User: What chemical problem does this site pose for a binder?

Reply: The site, on an NADPH-dependent FMN reductase from Lysinibacillus, is mostly helical and mixes greasy and aromatic side chains with charged and polar ones. A binder has to cover the former while replacing the water it strips from the latter.

User: Here is the target: MILILSGSPRKNSINSGLAKYIQNAYEQYNVESLIFDLSSTQLPLFTDEESDYDNENVQKLLKYVEKATSIVICTPEYHNAVSGALKNCLDFLNRDHFFNKKILMFVAGCHGKGGINALNNLRLIMRGVAADVSPQQHVIDGEYFDEEQNLVHEEHQLIVKELIYSLVQFTETKV

And the starting 67-residue minibinder: SKLRRAFIRFFDRLVKENEDLDRAELERALREFLKQHNASAAEREEIEAFAFRLFAWAMAKRAKERQ

Computed backbone of the complex, before any changes:
Amino acid sequence: MILILSGSPRKNSINSGLAKYIQNAYEQYNVESLIFDLSSTQLPLFTDEESDYDNENVQKLLKYVEKATSIVICTPEYHNAVSGALKNCLDFLNRDHFFNKKILMFVAGCHGKGGINALNNLRLIMRGVAADVSPQQHVIDGEYFDEEQNLVHEEHQLIVKELIYSLVQFTETKV
Amino acid sequence: SKLRRAFIRFFDRLVKENEDLDRAELERALREFLKQHNASAAEREEIEAFAFRLFAWAMAKRAKERQ
């Protein structure tokens, strides 16, 4: 199962649209995926206390991460970094949660230039939890989404498909 | 890579247009694709591995749809 973590806290965000596109592209070929969307599933502020983990949405996050074999992370770029919502979400996780999982990173919603700083920031965060991060990554400008946050540009659709299909590792089956 | 993306476009069409796609048909289509793009030996090996993964997923999808 692939976990798609949408890091934007903003309702109807481009990152939610990208997460939906990725899930549909996985579903096209019977790849199971779940979306954890920070715009609709609110987490408490991380306080490094055991009581943080009593929260039902924190428990839902932990269950989704435990079931996942790979994680696709989508984030906006806020102040050269990931969103505060995403950083807070990741603070509930440790290196045991990331063990044996491949990570793929996207930034969506940049204004023609940018996204690389958020990708570098996320890569540094992932190093802190010893995550296995794909060297492949991509920034998708907001202009490639329509008014309903659908990814509509064919070239970027193919880039996304290339990355998310390359992430999935199954035993080859000769039919 | 540009070759993988071209293959994804090609494969999506192949699945859409061929309701009874089987391995022999995939292998023929794949040989034609690789020839058309003048793929190197290394590129052939990479694209073949990728193609058979996508094929296995596509066939699993069709099997579930028949339930």

How do they meet?

Reply: The binder's first and third helices face the target's Glu27 to Val31 stretch and its helix spanning Glu154 to Glu172. All structures and binding effects here are computed, not measured, however plausible they sound.

User: Each round alters the best binder so far, the parent. Should Leu54→Val with Lys61→Tyr, both in the third helix, be avoided?

Reply: Yes, predicted binding drops sharply. Leu54 rests against the target's Tyr165, which the shorter valine no longer holds. Tyr61 stays beside the target's Asn30 but lacks lysine's hydrogen bond to the Glu27 backbone, and binder Lys64 leaves Asn30. This round cannot divide the blame between the substitutions.

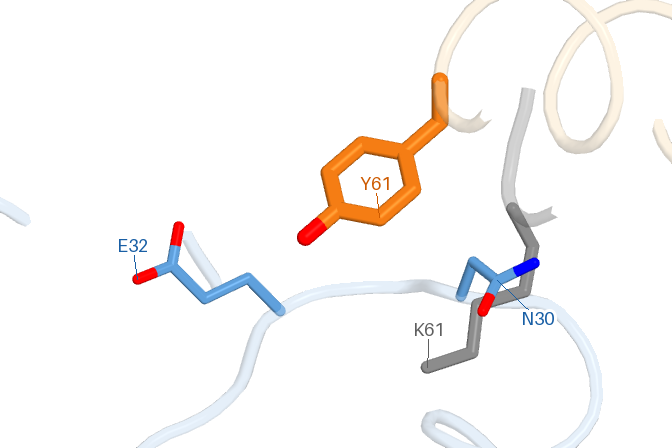
Lys61→Tyr near target Asn30 and Glu32, with the old binder laid onto the new pose, the old side chain gray, the new one orange and target residues blue. Here and below, any dashes link polar atoms that lie close in one sampled model; the text counts only contacts that most of the models share.

User: Does Arg5→Leu, in the first helix, improve affinity?

Reply: No, predicted affinity falls. Leucine keeps arginine's contacts with the target's Leu158, Ile159 and Glu162, but cannot form its salt bridge to Glu162. Arginine seems to offer both a nonpolar stem and a useful charge.

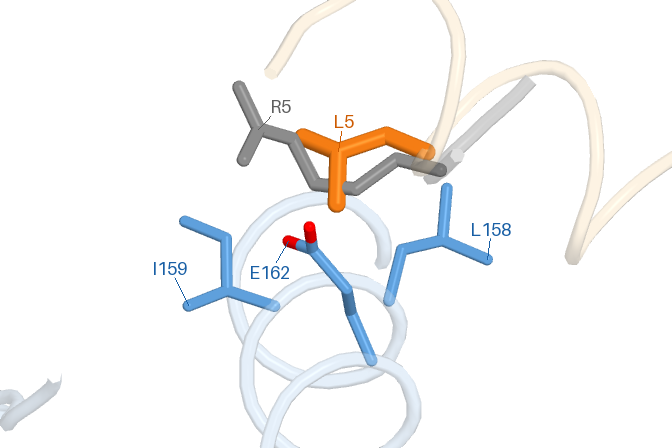
Arg5→Leu with target Leu158, Ile159 and Glu162.

User: Does the Asp12→Thr variant bind more tightly or more loosely than the parent?

Reply: Far more loosely, in the prediction. From the first helix, Asp12 hydrogen-bonds to the target's Gln28 and Tyr29 and forms a salt bridge with Lys161. Neutral threonine only grazes Tyr29 and Lys161. Binder Lys61 gains contacts along Glu27 to Tyr29, apparently too little to replace that polar network.

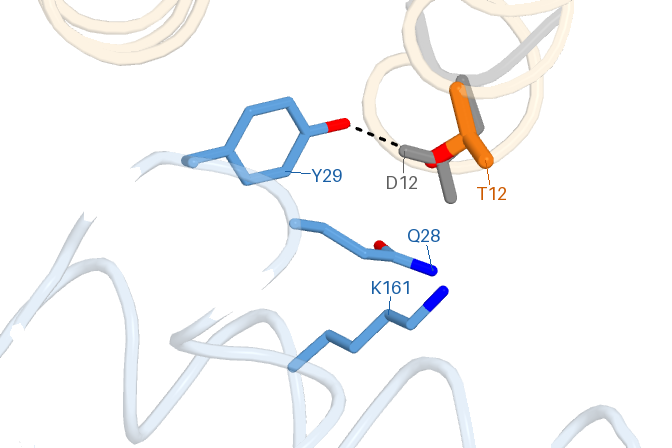
Asp12→Thr with target Gln28, Tyr29 and Lys161.

User: Is Phe11→Ile one to avoid?

Reply: Yes, modelled binding weakens. Phe11, in the first helix, lies against the target's Tyr29, which isoleucine hardly reaches, and binder Lys64 loses Asn30. A broad ring probably covers the tyrosine better than a compact, branched side chain.

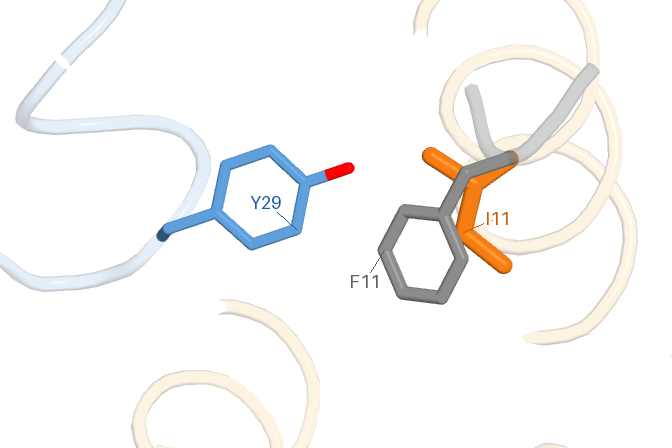
Phe11→Ile with target Tyr29.

User: Does Lys61→Tyr improve affinity on its own?

Reply: No, predicted affinity falls steeply. Tyrosine again touches the target's Asn30 without bonding to the Glu27 backbone, and binder Lys64 again loses its contact. A flexible, amine-tipped chain seems better suited to that backbone. This substitution could explain the first round's large loss, leaving the effect of Val54 unknown.

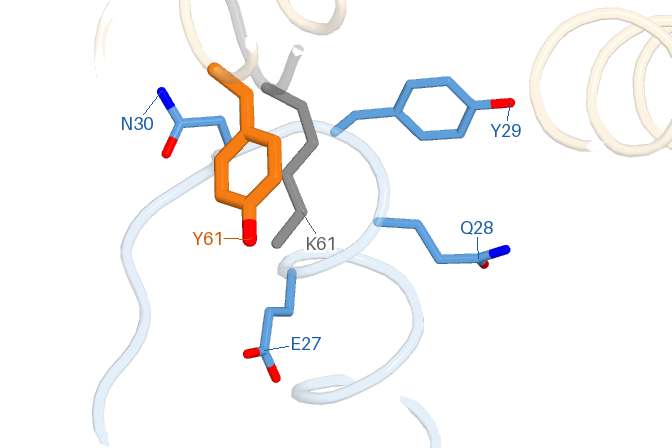
Lys61→Tyr with target Glu27, Gln28, Tyr29 and Asn30.

User: Is binding tighter or looser with Ala58→Lys, in the third helix?

Reply: Looser, by the prediction. Both residues touch the target's Tyr29. Elsewhere, binder Arg53 picks up the target's Phe170 while Lys64 loses Asn30. The contacts give no clear cause, though a long, charged chain may fit awkwardly where a methyl group suffices.

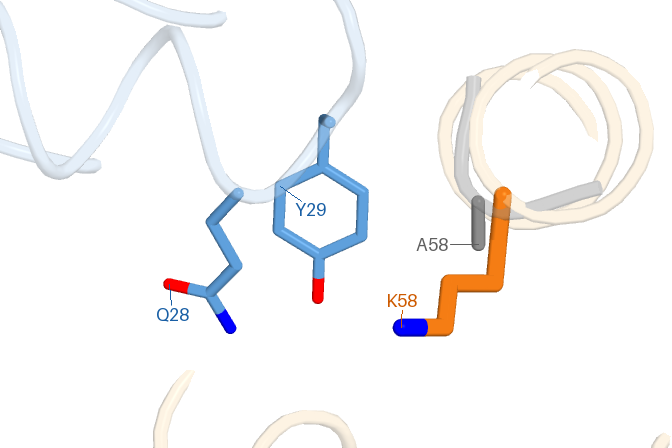
Ala58→Lys with target Gln28 and Tyr29.

User: Should Ser1→Tyr, at the binder's tip, be avoided?

Reply: Yes, binding is expected to drop. The Ser1 backbone hydrogen-bonds to the target's Glu162, whereas Tyr1 makes no lasting contact. Binder Lys61 gains the target's Gln28 and Lys64 loses Asn30. Tyrosine has the same backbone, so perhaps its bulk shifts the terminus away.

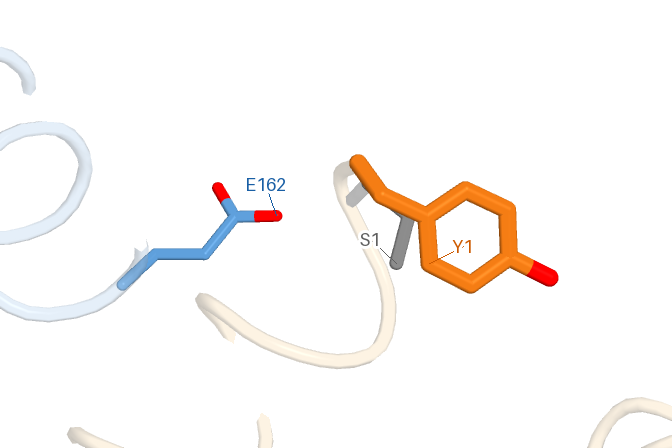
Ser1→Tyr with target Glu162.

User: Does Arg53→Met, in the third helix, raise affinity?

Reply: Yes, predicted affinity improves. Arg53 only brushes the target's Val168, while methionine settles against Gln169, and binder Arg4 gains a hydrogen bond to that same glutamine. An uncharged, flexible chain may fit better here and let Arg4 engage. Binder Lys64 loses Asn30 here too, so that contact looks dispensable. Met53 is carried forward.

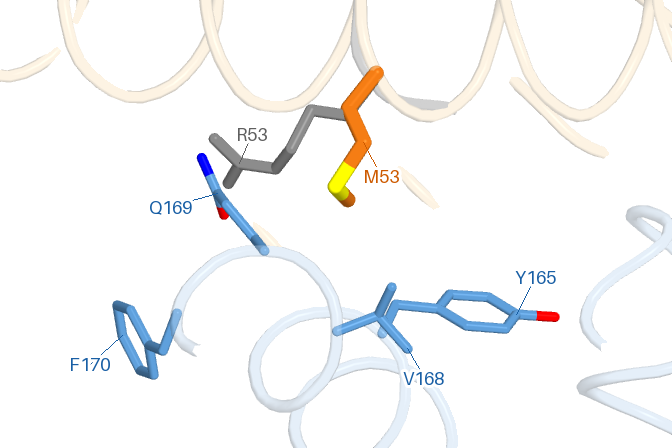
Arg53→Met with target Tyr165, Val168, Gln169 and Phe170.

User: Does Ile8→Ala bind more tightly or more loosely than this new parent?

Reply: Much more loosely, as modelled, and the binder can no longer be placed reliably. Ile8, in the first helix, nestles among the target's Leu158, Lys161, Glu162 and Tyr165. Alanine would presumably leave a hollow in the middle of that patch.

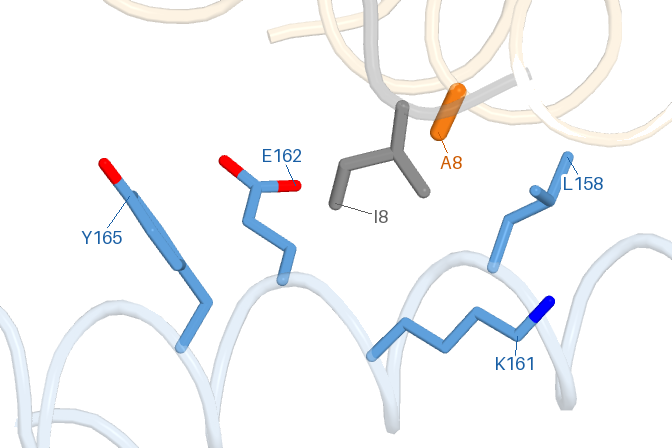
Ile8→Ala with target Leu158, Lys161, Glu162 and Tyr165.

User: Should Leu54→His be avoided?

Reply: Yes, predicted binding drops heavily. Leucine lies against the target's Tyr165, but the histidine variant has no trustworthy pose, so its contacts are unknown. A rigid, polar ring is plausibly a poor replacement in this nonpolar spot.

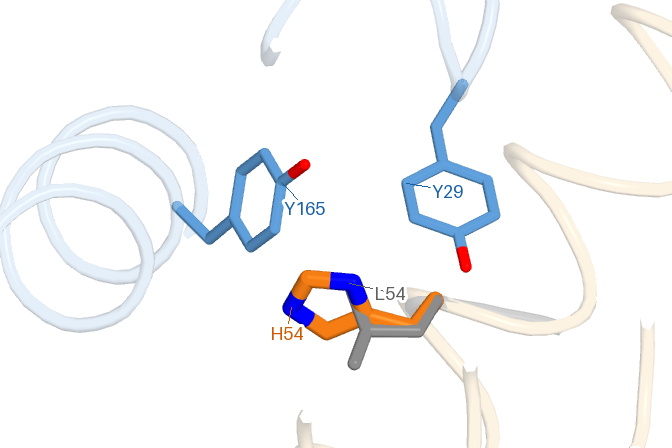
Leu54→His near target Tyr29 and Tyr165, with the variant laid onto the parent's pose.

User: Does Lys61→Asn improve affinity?

Reply: No, computed affinity falls a long way. Asparagine touches the target's Tyr29 and Asn30 and hydrogen-bonds to the Gln28 backbone instead of Glu27's. Like tyrosine, it gives up both the positive charge and the Glu27 bond, which suggests that not just any hydrogen bond will do.

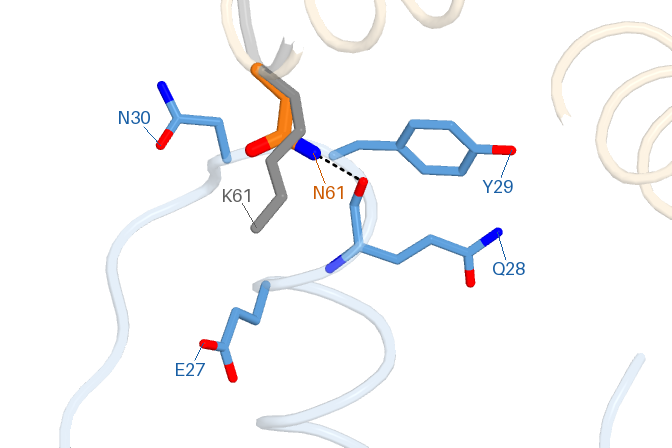
Lys61→Asn with target Glu27, Gln28, Tyr29 and Asn30.

User: Does Phe50→Tyr, in the third helix, tighten or loosen binding?

Reply: It loosens predicted binding. Phenylalanine sits against the target's Tyr165, whereas tyrosine merely skims Lys161, Glu162, Tyr165 and Gln169, and binder Arg4 loses its bond to Gln169. The added hydroxyl may displace the ring without finding a good partner.

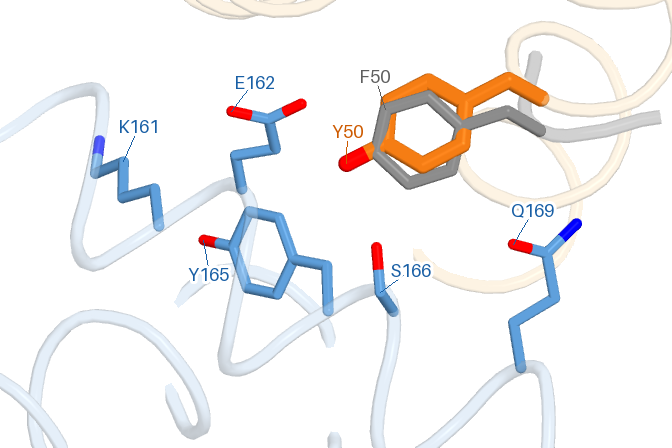
Phe50→Tyr with target Lys161, Glu162, Tyr165, Ser166 and Gln169.

User: Should Trp57→Gln, also in the third helix, be avoided?

Reply: No, it boosts predicted binding, and Gln57 joins the parent. Tryptophan touches the target's Tyr29, Val31, Tyr165 and Val168, while glutamine keeps only Tyr29. The contacts don't explain the gain, although a slimmer, polar chain might let the helix sit more comfortably by the target's loop.

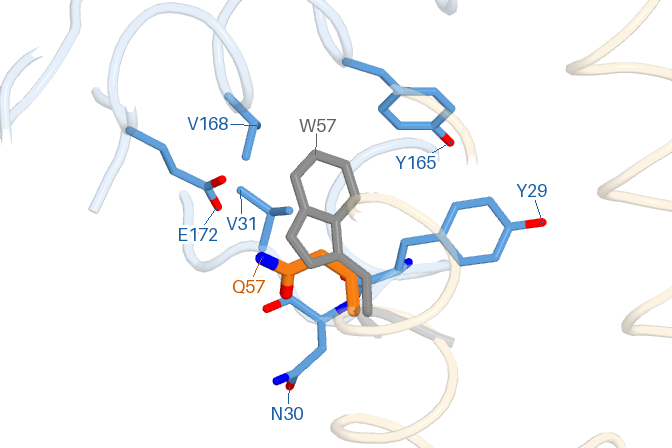
Trp57→Gln with target Tyr29, Asn30, Val31, Tyr165, Val168 and Glu172.

User: Does Val15→Met, in the first helix, improve affinity?

Reply: No, modelled affinity drops. Either residue only grazes the target's Tyr29, so the extra length adds no grip. Binder Leu54 gains contact with Tyr29 and Lys64 hydrogen-bonds to Asn30, leaving the loss unexplained.

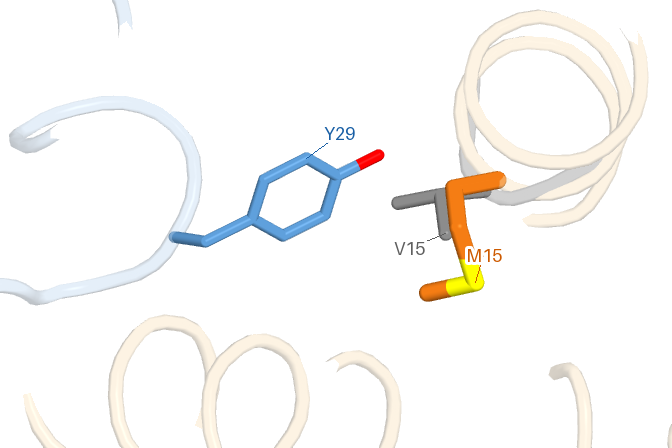
Val15→Met with target Tyr29.

User: With Arg4→Tyr and Lys61→Asn together, is binding tighter or looser?

Reply: Far looser in the prediction, with no dependable placement. In the parent, first-helix Arg4 lies against the target's Glu162 and hydrogen-bonds to Ser166 and Gln169. Lys61 touches Gln28 and Asn30, and now has a salt bridge to Glu27 alongside its backbone bond. Asn61 was already very costly in an earlier parent, so the share due to Tyr4 is unknown.

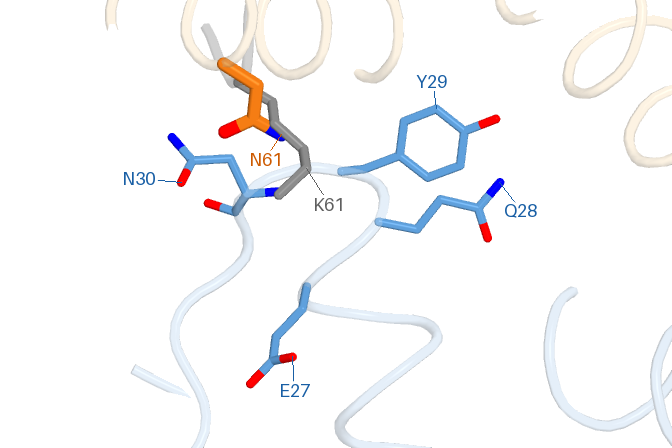
Lys61→Asn with target Glu27, Gln28, Tyr29 and Asn30.

User: Is Asp12→Ser best avoided?

Reply: Yes, predicted binding drops sharply. Serine makes only glancing contact with the target's Gln28 and Tyr29, losing aspartate's hydrogen bonds and its salt bridge to Lys161. Binder Leu54 gains Tyr29, but Ile8 loses Leu158 and Lys61 loses Asn30. As with threonine, a hydroxyl seems unable to stand in for the carboxylate.

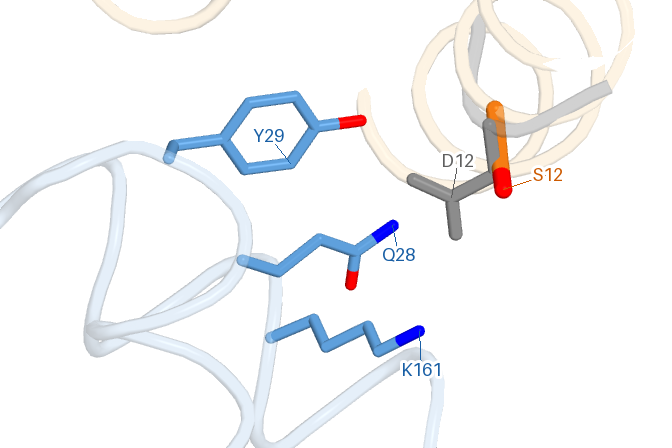
Asp12→Ser with target Gln28, Tyr29 and Lys161.

User: Does Leu26→Phe with Ala49→Pro improve affinity?

Reply: Yes, predicted affinity rises, and both are kept. Position 26, in the second helix, has no persistent target contact either way, and position 49, in the third, only brushes the target's Gln169 before and after. Yet binder Leu54 now meets Tyr29, and Gln57 hydrogen-bonds to the backbones of Tyr29 and Asn30. The pair may adjust how the helices sit, but neither can be credited alone.

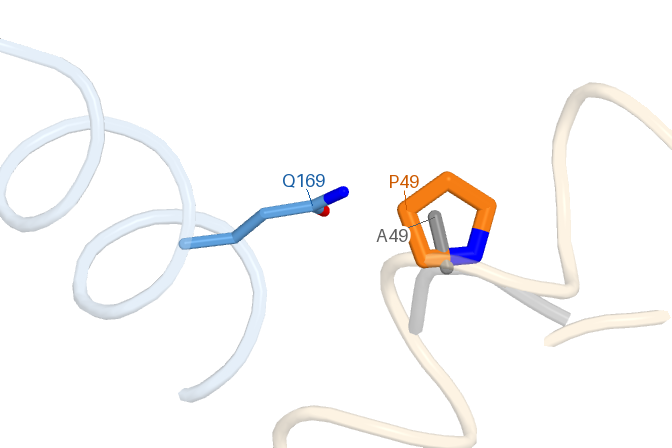
Ala49→Pro with target Gln169.

User: Which design is best overall?

Reply: The one carrying Leu26→Phe, Ala49→Pro, Arg53→Met and Trp57→Gln. It is predicted to bind far better than the start, with a confidently modelled interface.

Its sequence is: SKLRRAFIRFFDRLVKENEDLDRAEFERALREFLKQHNASAAEREEIEPFAFMLFAQAMAKRAKERQ

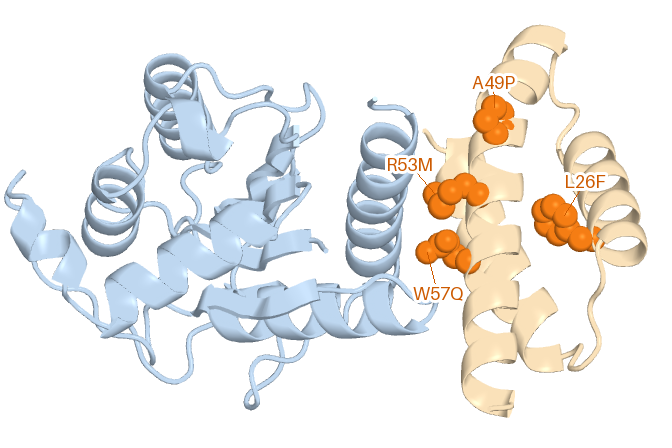
The whole final complex, with the target pale blue, the binder pale orange and side chains that differ from the start as orange spheres.

User: What does this target want from a binder?

Reply: The predictions favor a nonpolar center flanked by matched charges. In the center, binder Ile8 fills the patch between the target's Leu158 and Tyr165, Phe50 and Leu54 cover Tyr165, and Phe11 and a small Ala58 meet Tyr29.

Around it, they favor the binder's Asp12 carboxylate for the target's Gln28, Tyr29 and Lys161, a long, positive Lys61 for Glu27, and Arg5 with a small Ser1 for Glu162. Binder Arg4 bonds to the target's Ser166 and Gln169, and Arg9 pairs with Glu154, though neither is tested alone. Uncharged methionine is preferred to arginine at binder position 53, and slim, polar glutamine to tryptophan at 57. Phe26 and Pro49 are supported only as a pair.

The largest predicted losses come from removing the charge at binder position 12 or 61, shrinking Ile8, or putting histidine at 54. The predictions also argue against leucine at 5, isoleucine at 11, and the larger side chains tried at 1, 15, 50 and 58.